Student: The target is serine O-acetyltransferase from Bacteroides thetaiotaomicron, with this sequence: MKALRMFQSDYNRWYSGEINEEKLNMTPQFQAVLLYCIANNVCKIGADSFSLLGRHIGQIEIYYSTDIGPGFKINHGVGSVIGARAKIGSNFTIHQNCTIGDRKGGRPTIGDNVVMYAGLMVLGKISVDRVVLWEPIVLF

The starting binder is a nanobody, numbered sequentially along its chain: DVQLVESGGGLVQPGGSLRLSCAASESISKNALLAWYRQGPGEQRELVAVILSPSLINYADSVKGRFTISRDNAKNMVYLLMSNLRPEDTAVYYCNRNLLEPWGQGTQVTVSS

The predicted pose of the binder on its target:
């Protein structure tokens, strides 16, 4: 089942081996990723209602049709938004209060092994093609 | 390994009702996502309903208002009450926990005149 293979690859960003059910049951962000994987693999009509349940559980908004590569990892994730039309590569990590979204009709393209630290925004027609490890300390 | 056994399917006329049951061989965590899926002839398995708690439930649009999922953690049971059944609801219905193996054999629901 494709949804299970997707989720297994994401889970393996935290833990090796098969999915441990106790860890899944105790981790809201895992449940949010699971529901995204399910919604991404169902018929387009009605898929958004299952991803909305994941938003309530994990407090992270992931548009169900967003193209996210294998090994998707959420660190806390609360208040983050992953909008539609973005394209995201493998081993992507997102922290809390991040935004990936449109600006002036443009949409982001995010490559492999990217980490978005807390509070970062990637908006509009922009490409992030390499590993960028930004520390959460922001200087103005 | 937790085994899931579906039951309660059958032949029913359009507009009829059925109550599906799913029995687990072991205790189910109150925090586990429990779901019903269905698979029609030549179709992929599709998610029908999901429940975490009485306040955290969702349904596929095609069944909203007609189907009700519930869970009884004390009895290790999951239910799907289906009403106002239509021919397009004809499928094998599966219950599942967190998308994990194993899947049960399912229970056949056939809606036909």
């Amino acid at each position: 089942m494709k949804a299970l293979r997707m989720f297994q690859s994401d889970y393996n960003r935290w833990y090796s081996g098969e999915i441990n059910e106790e860890k899944l049951n105790m981790t809201p962000q895992f449940q949010a990723v699971l529901l995204y994987c399910i919604a991404n693999n169902v018929c387009k009509i009605g898929a958004d209602s299952f991803s909305l349940l994941g938003r309530h559980i994990g407090q992270i908004e992931i548009y169900y049709s967003t193209d996210i590569g294998p090994g998707f990892k959420i660190n806390h994730g609360v208040g983050s938004v992953i909008g539609a039309r973005a394209k995201i590569g493998s081993n992507f990590t997102i922290h809390q209060n991040c935004t990936i979204g449109d600006r002036k009709g443009g949409r982001p393209t995010i490559g492999d092994n990217v980490v978005m630290y807390a509070g970062l925004m990637v908006l509009g027609k922009i490409s992030v093609d390499r590993v960028v490890l930004w520390e959460p300390i922001v200087l103005f | 390994d937790v085994q899931l056994v579906e039951s309660g399917g059958g032949l029913v006329q359009p507009g009829g009702s059925l109550r599906l049951s799913c029995a687990a061989s072991e205790s189910i965590s109150k925090n586990a996502l429990l779901a019903w899926y269905r698979q029609g002839p030549g179709e992929q398995r599709e998610l029908v309903a999901v429940i975490l708690s009485p306040s955290l439930i969702n349904y596929a649009d095609s069944v909203k208002g007609r189907f009700t999922i519930s869970r009884d953690n004390a009895k290790n049971m999951v239910y799907l009450l289906m009403s106002n059944l239509r021919p397009e609801d004809t499928a094998v219905y599966y219950c599942n926990r967190n998308l994990l193996e194993p899947w049960g054999q399912g229970t056949q629901v056939t809606v036909s005149s």

Tutor: Every structure and binding change here is computed, from a model's assessment of each variant's interface, and none is measured.

Student: What does V50L do in the binder's CDR2?

Tutor: It underperforms the starting design in silico. Val50 rests against the target's Phe50 and Leu53, whereas the leucine mutant cannot be placed reliably. Both side chains are hydrophobic, so the longer reach of leucine may be the problem. The starting design remains the current lead.

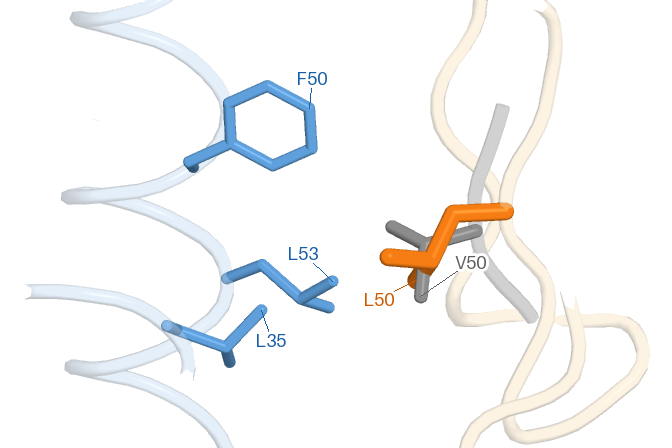
V50L is shown with the target's Leu35, Phe50 and Leu53, with the old side chain in gray, the new one in orange and target residues in blue. Here and below, any dashes link polar atoms that lie close in one sampled model; some don't hold up in repeat predictions, and the text doesn't count them.

Student: And L100F, in CDR3?

Tutor: It is predicted to be tolerated, with no real gain. Leu100 touches the target's Ile19 and Glu21, and the phenylalanine ring reaches Leu4 and Leu24 too. Meanwhile the binder's Ala60 loses the target's Phe50, so gains and losses may cancel. Leu100 stays.

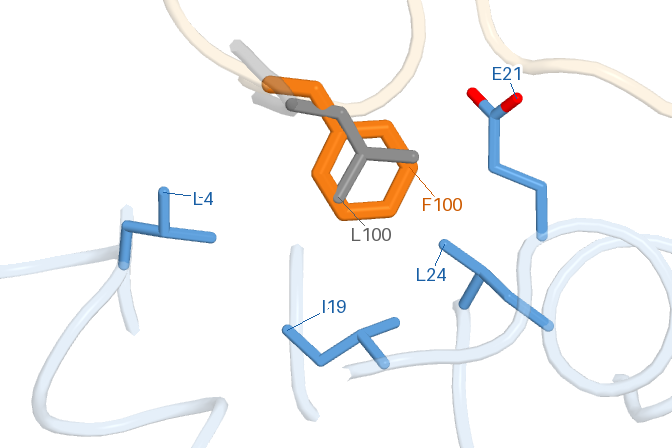
L100F is shown with the target's Leu4, Ile19, Glu21 and Leu24.

Student: What about S29L, L52I, L56M and N98D together?

Tutor: That mutant is predicted to be severely damaged and is set aside. In the current lead, Ser29 grazes the target's Asn25, Leu52 meets its Ile57, Leu56 its Leu53, and Asn98 hydrogen-bonds to Asn25. The mutant has no trustworthy binding arrangement. Aspartate might be repelled by the target's nearby Glu21, but no single substitution can be blamed.

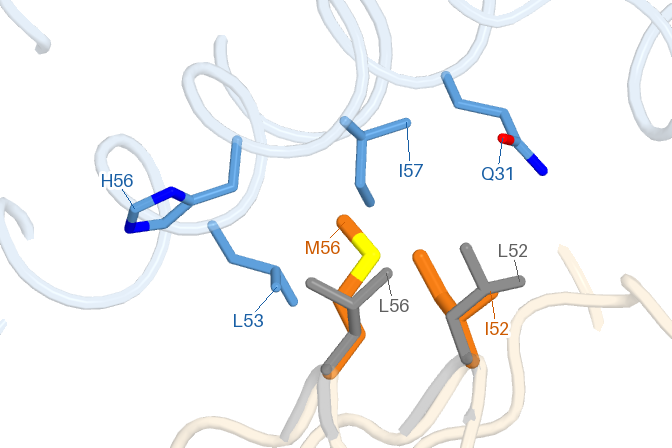
L56M and L52I are overlaid on the earlier design's pose, with the target's Gln31, Leu53, His56 and Ile57.

Student: How does L33F fare, in CDR1?

Tutor: It underperforms badly in silico, so Leu33 stays. The leucine lies against the target's Gln31, and with phenylalanine the docking becomes uncertain. A rigid ring is probably too bulky this close to the target's helix.

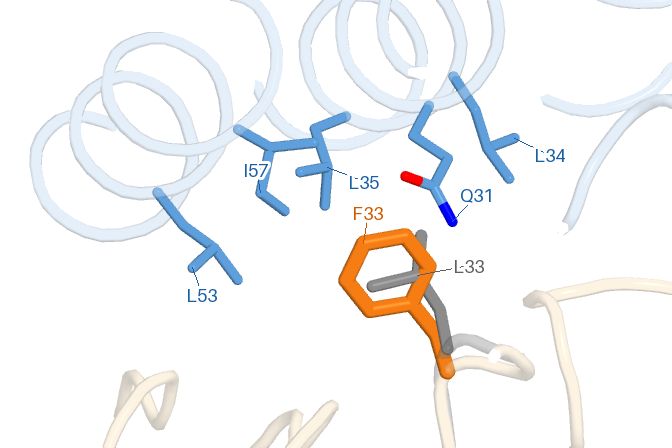
L33F is shown with the target's Gln31, Leu34, Leu35, Leu53 and Ile57.

Student: What happens with R97T in CDR3?

Tutor: The prediction is heavy damage. Arg97 forms a salt bridge with the target's Glu21, and the threonine mutant finds no dependable placement. Short and neutral, threonine cannot supply that charge pairing, which likely helps position the loop. Arginine is kept.

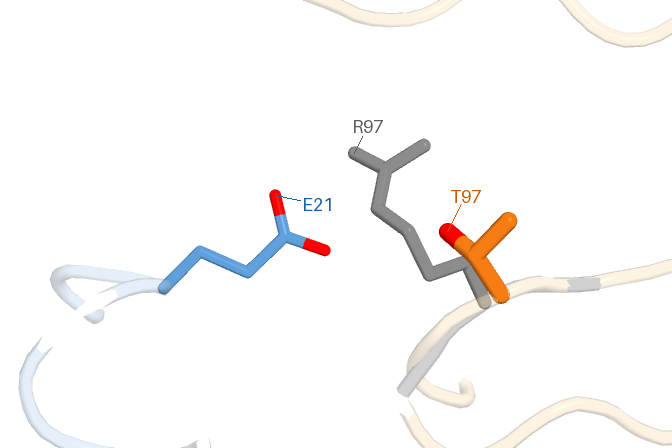
R97T is overlaid on the earlier design's pose, with the target's Glu21.

Student: And L99I, in the same loop?

Tutor: It outperforms the current lead in silico and replaces it. Leu99 sits among the target's Met1, Leu34 and Ile38; isoleucine keeps these and adds Leu4. Branching nearer the backbone seems to suit this hydrophobic patch. The binder's Leu47 also gains the target's Cys43, although other contacts lapse, including that of the binder's Leu33 with Gln31.

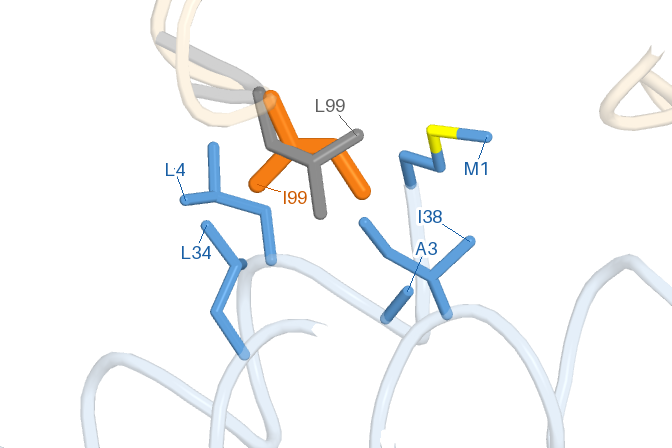
L99I is shown with the target's Met1, Ala3, Leu4, Leu34 and Ile38.

Student: What does E101G do, further along CDR3?

Tutor: This mutant underperforms in silico and is dropped. Glu101 only brushes the target's Leu4, and glycine makes no consistent contact. So small a loss hardly explains the result; glycine may make the loop too flexible.

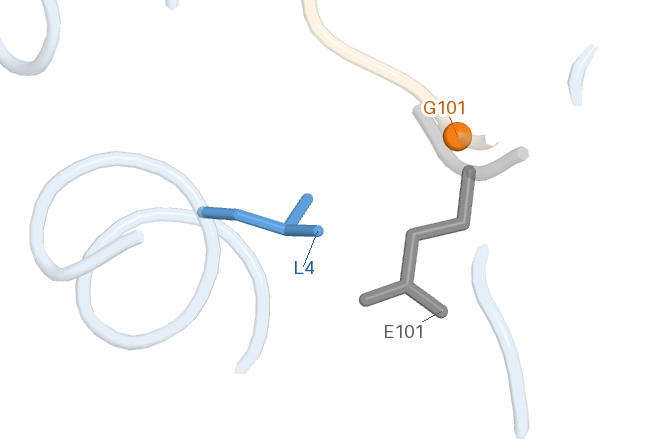
E101G is shown with the target's Leu4.

Student: How about N58A in CDR2?

Tutor: It is predicted to be advantageous and joins Ile99 in the current lead. Asn58 hydrogen-bonds to the target's Ser49 and touches its Phe50. Alanine gives up the hydrogen bonds but contacts Ser49, Phe50 and Leu53, while the binder's framework Tyr37 reaches the target's Ile38 and Val42. A small nonpolar group may let the surfaces settle closer, outweighing the lost bonds.

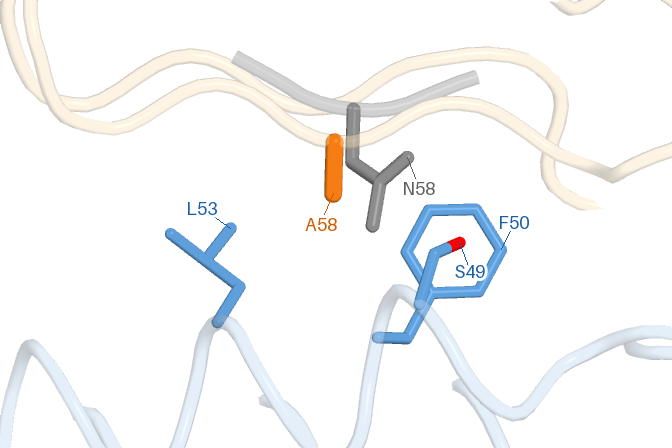
N58A is shown with the target's Ser49, Phe50 and Leu53.

Student: What comes of L52Y, also in CDR2?

Tutor: It underperforms by a wide margin in silico. Leu52 now touches the target's Gln31 and Ile57, while tyrosine keeps only Ile57, and the binder's Tyr37 loses the target's Val42. The large ring may shift the binder, though these contacts only partly explain so big a drop. The current lead stands.

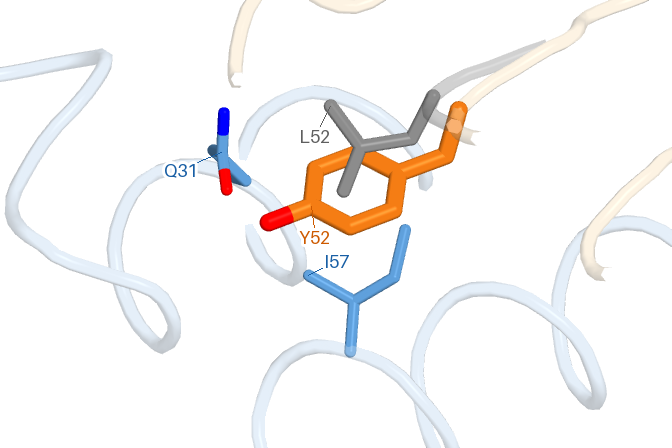
L52Y is shown with the target's Gln31 and Ile57.

Student: And R97E?

Tutor: It is predicted to be highly damaging and is discarded. The salt bridge to the target's Glu21 gives way to negative charges lying close together, and the binder's Asn98 loses its hydrogen bond to Glu21. Taken with threonine, this suggests that the positive charge matters.

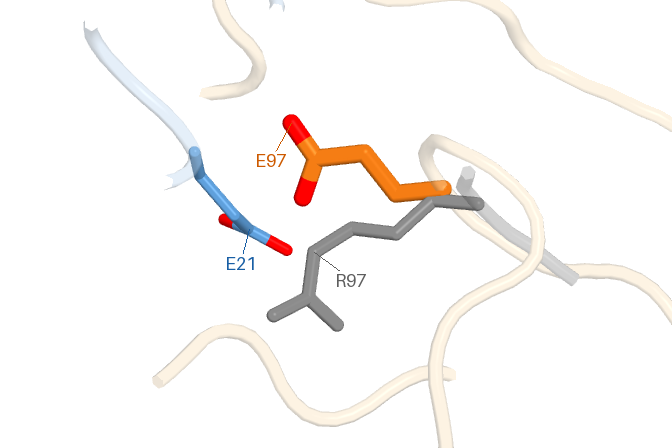
R97E is shown with the target's Glu21.

Student: What if L33V, L56S, R97M and I99V are combined?

Tutor: The mutant falls far behind in silico and is not kept. The current lead's Leu33 skims the target's Gln31 and Leu35, Leu56 meets its Leu53, Arg97 pairs with Glu21, and Ile99 fills the patch around Leu34. With smaller side chains at 33, 56 and 99 and no charge at 97, no credible complex emerges. Losing the salt bridge is a plausible cause, but it isn't isolated here.

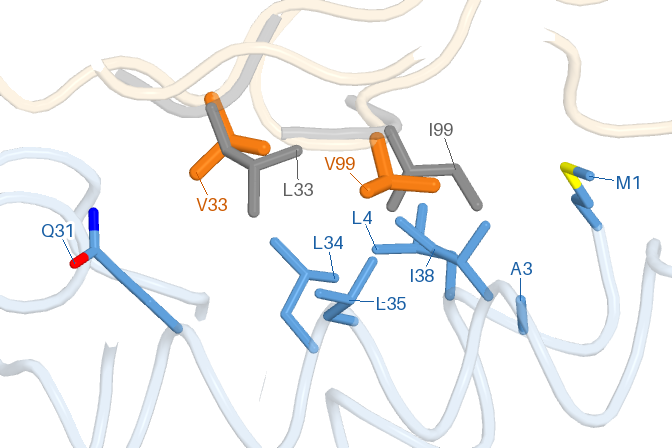
I99V and L33V are overlaid on the earlier design's pose, with the target's Met1, Ala3, Leu4, Gln31, Leu34, Leu35 and Ile38.

Student: How does A58I compare?

Tutor: Severe damage is predicted, so alanine stays. Ala58 nestles against the target's Ser49, Phe50 and Leu53, and the isoleucine mutant has no reliable position on the target. The site apparently has too little room for a bulky, branched side chain, even a hydrophobic one.

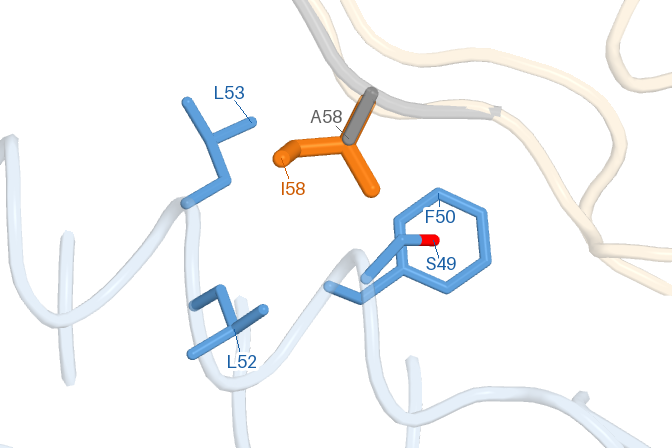
A58I is overlaid on the earlier design's pose, with the target's Ser49, Phe50, Leu52 and Leu53.

Student: What about N98Y in CDR3?

Tutor: It performs about level with the current lead in silico. Asn98 hydrogen-bonds to the target's Glu21 and Asn25 and touches Leu24 and Leu34. Tyrosine trades the Glu21 bond for one to Gln31 and keeps the rest. There seems to be room for either polar side chain, and Asn98 is retained.

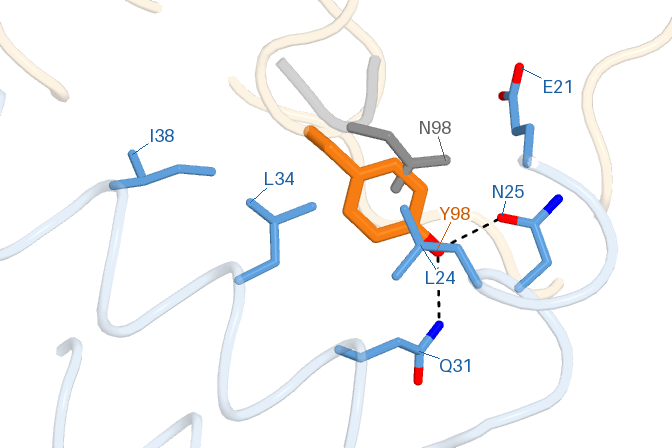
N98Y is shown with the target's Glu21, Leu24, Asn25, Gln31, Leu34 and Ile38.

Student: What do S29N, N31L, L52I and L56K do together?

Tutor: They are predicted to be advantageous, and this mutant becomes the current lead. Asn29 lies against the target's Asn25, which serine only grazed. Leu31 keeps the Asn25 contact and the hydrogen bond to Gln31, which uses the binder's backbone and so needs no polar side chain. Ile52 holds the target's Ile57 but lets go of Gln31, while the long Lys56 keeps Leu53 and adds His56. The binder's Leu33 also settles onto the target's Leu34 and Leu35. Broader packing may explain the gain, but the credit belongs to the set.

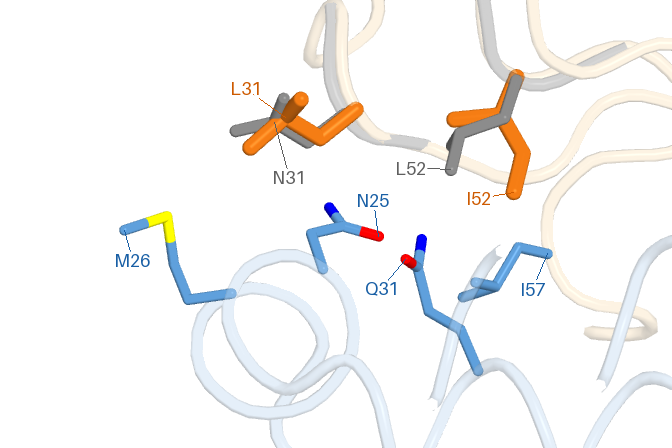
N31L and L52I are shown with the target's Asn25, Met26, Gln31 and Ile57.

Student: And K56T, I57K, A58G and Y59I, all in CDR2?

Tutor: That mutant underperforms sharply in silico, leaving the current lead in place. Lys56 spans the target's Leu53 and His56, the binder's Ile57 just reaches Leu53, Ala58 meets Ser49, Phe50 and Leu53, and Tyr59 makes a backbone hydrogen bond to Ser49. After the substitutions the docking is unresolved. Lost packing and a more flexible strand could both contribute.

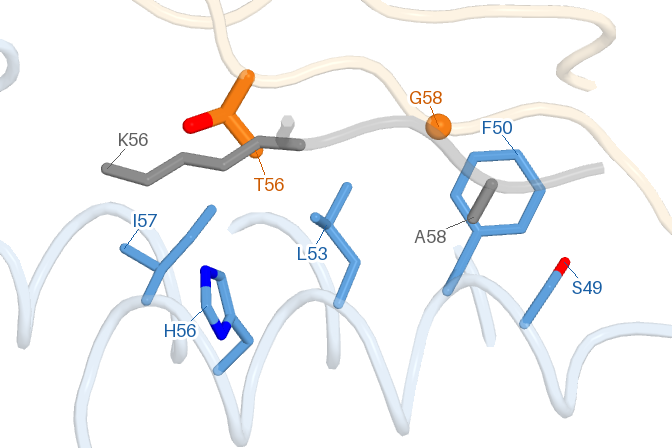
A58G and K56T are shown with the target's Ser49, Phe50, Leu53, His56 and Ile57.

Student: How do L31N, K56L, A58I and I99L fare?

Tutor: They are predicted to be very damaging and are not adopted. The current lead's contacts at these sites, from the target's Asn25 and Gln31 to its Leu34 and Leu53, give way to an uncertain placement. The substitutions at 31, 56 and 99 restore starting residues, while A58I was heavily damaging alone. That makes it the likeliest cause, though the reversions may contribute.

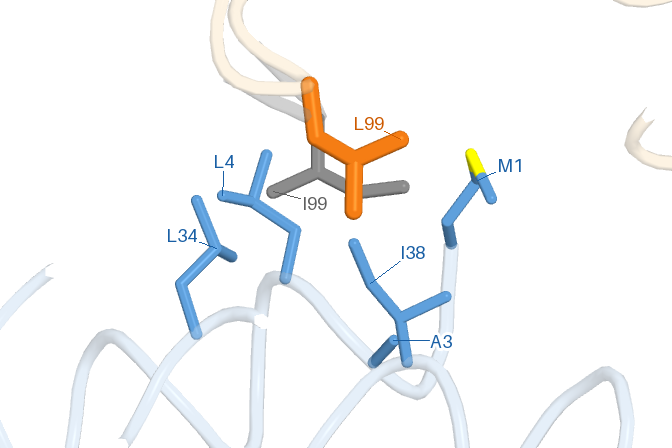
I99L is shown with the target's Met1, Ala3, Leu4, Leu34 and Ile38.

Student: What about N29S, A32H, L33M and V50I?

Tutor: This mutant underperforms greatly in silico and is set aside. Ser29 loses the target's Asn25, and Ile50 keeps its Phe50 but loses Leu53. His32, replacing an alanine that hardly reached Asn25, contacts it and hydrogen-bonds to Gln31, and Met33 adds Gln31 to Leu34 and Leu35. Yet the binder's Leu31 loses both its Asn25 contact and its backbone bond to Gln31, and Lys56 leaves Leu53. The larger side chains may displace existing contacts, though their effects cannot be separated.

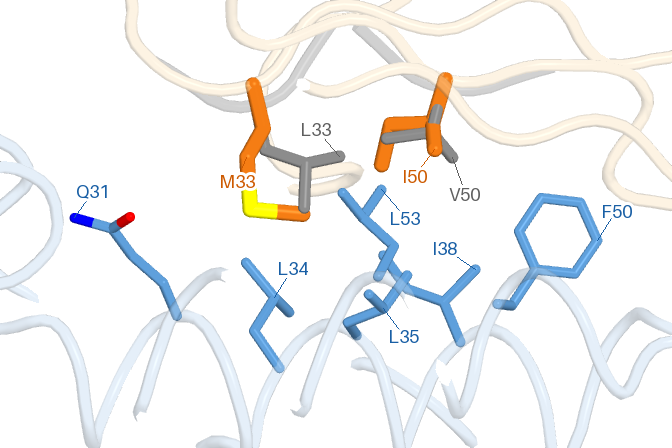
L33M and V50I are shown with the target's Gln31, Leu34, Leu35, Ile38, Phe50 and Leu53.

Student: Which design comes out best overall?

Tutor: The one carrying S29N, N31L, L52I, L56K, N58A and L99I. It far outperforms the starting design in silico, and its interface is predicted with confidence. Its sequence is: DVQLVESGGGLVQPGGSLRLSCAASESINKLALLAWYRQGPGEQRELVAVIISPSKIAYADSVKGRFTISRDNAKNMVYLLMSNLRPEDTAVYYCNRNILEPWGQGTQVTVSS

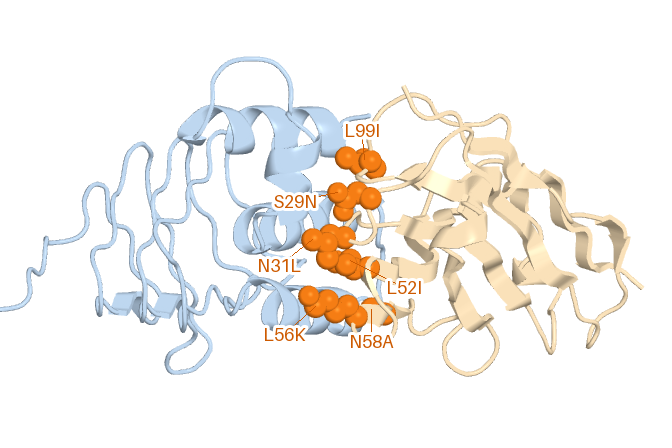
The whole final complex is shown with the target in pale blue, the binder in pale orange and side chains that differ from the start as orange spheres.

Student: So what does this target want from a binder?

Tutor: The predictions favor closely fitted hydrophobic side chains on its helices, alongside a salt bridge. In CDR3, they favor Arg97 opposite the target's Glu21, a hydrogen-bonding residue at 98 for its Asn25, and Ile99 in the patch of Met1, Leu4, Leu34 and Ile38. Around the target's Phe50 and Leu53, they favor compact Val50 and Ala58, supported by the framework's Leu47. Aliphatic residues suit binder positions 33 and 52, while Asn29, Leu31, Ile52 and Lys56 are favored only as a group.

Aromatic rings are tolerated at 98 and 100 without predicted gain. What the predictions disfavor is rings at 33 or 52, extra bulk at 50 or 58, glycine at 101, and removing or reversing the positive charge at 97.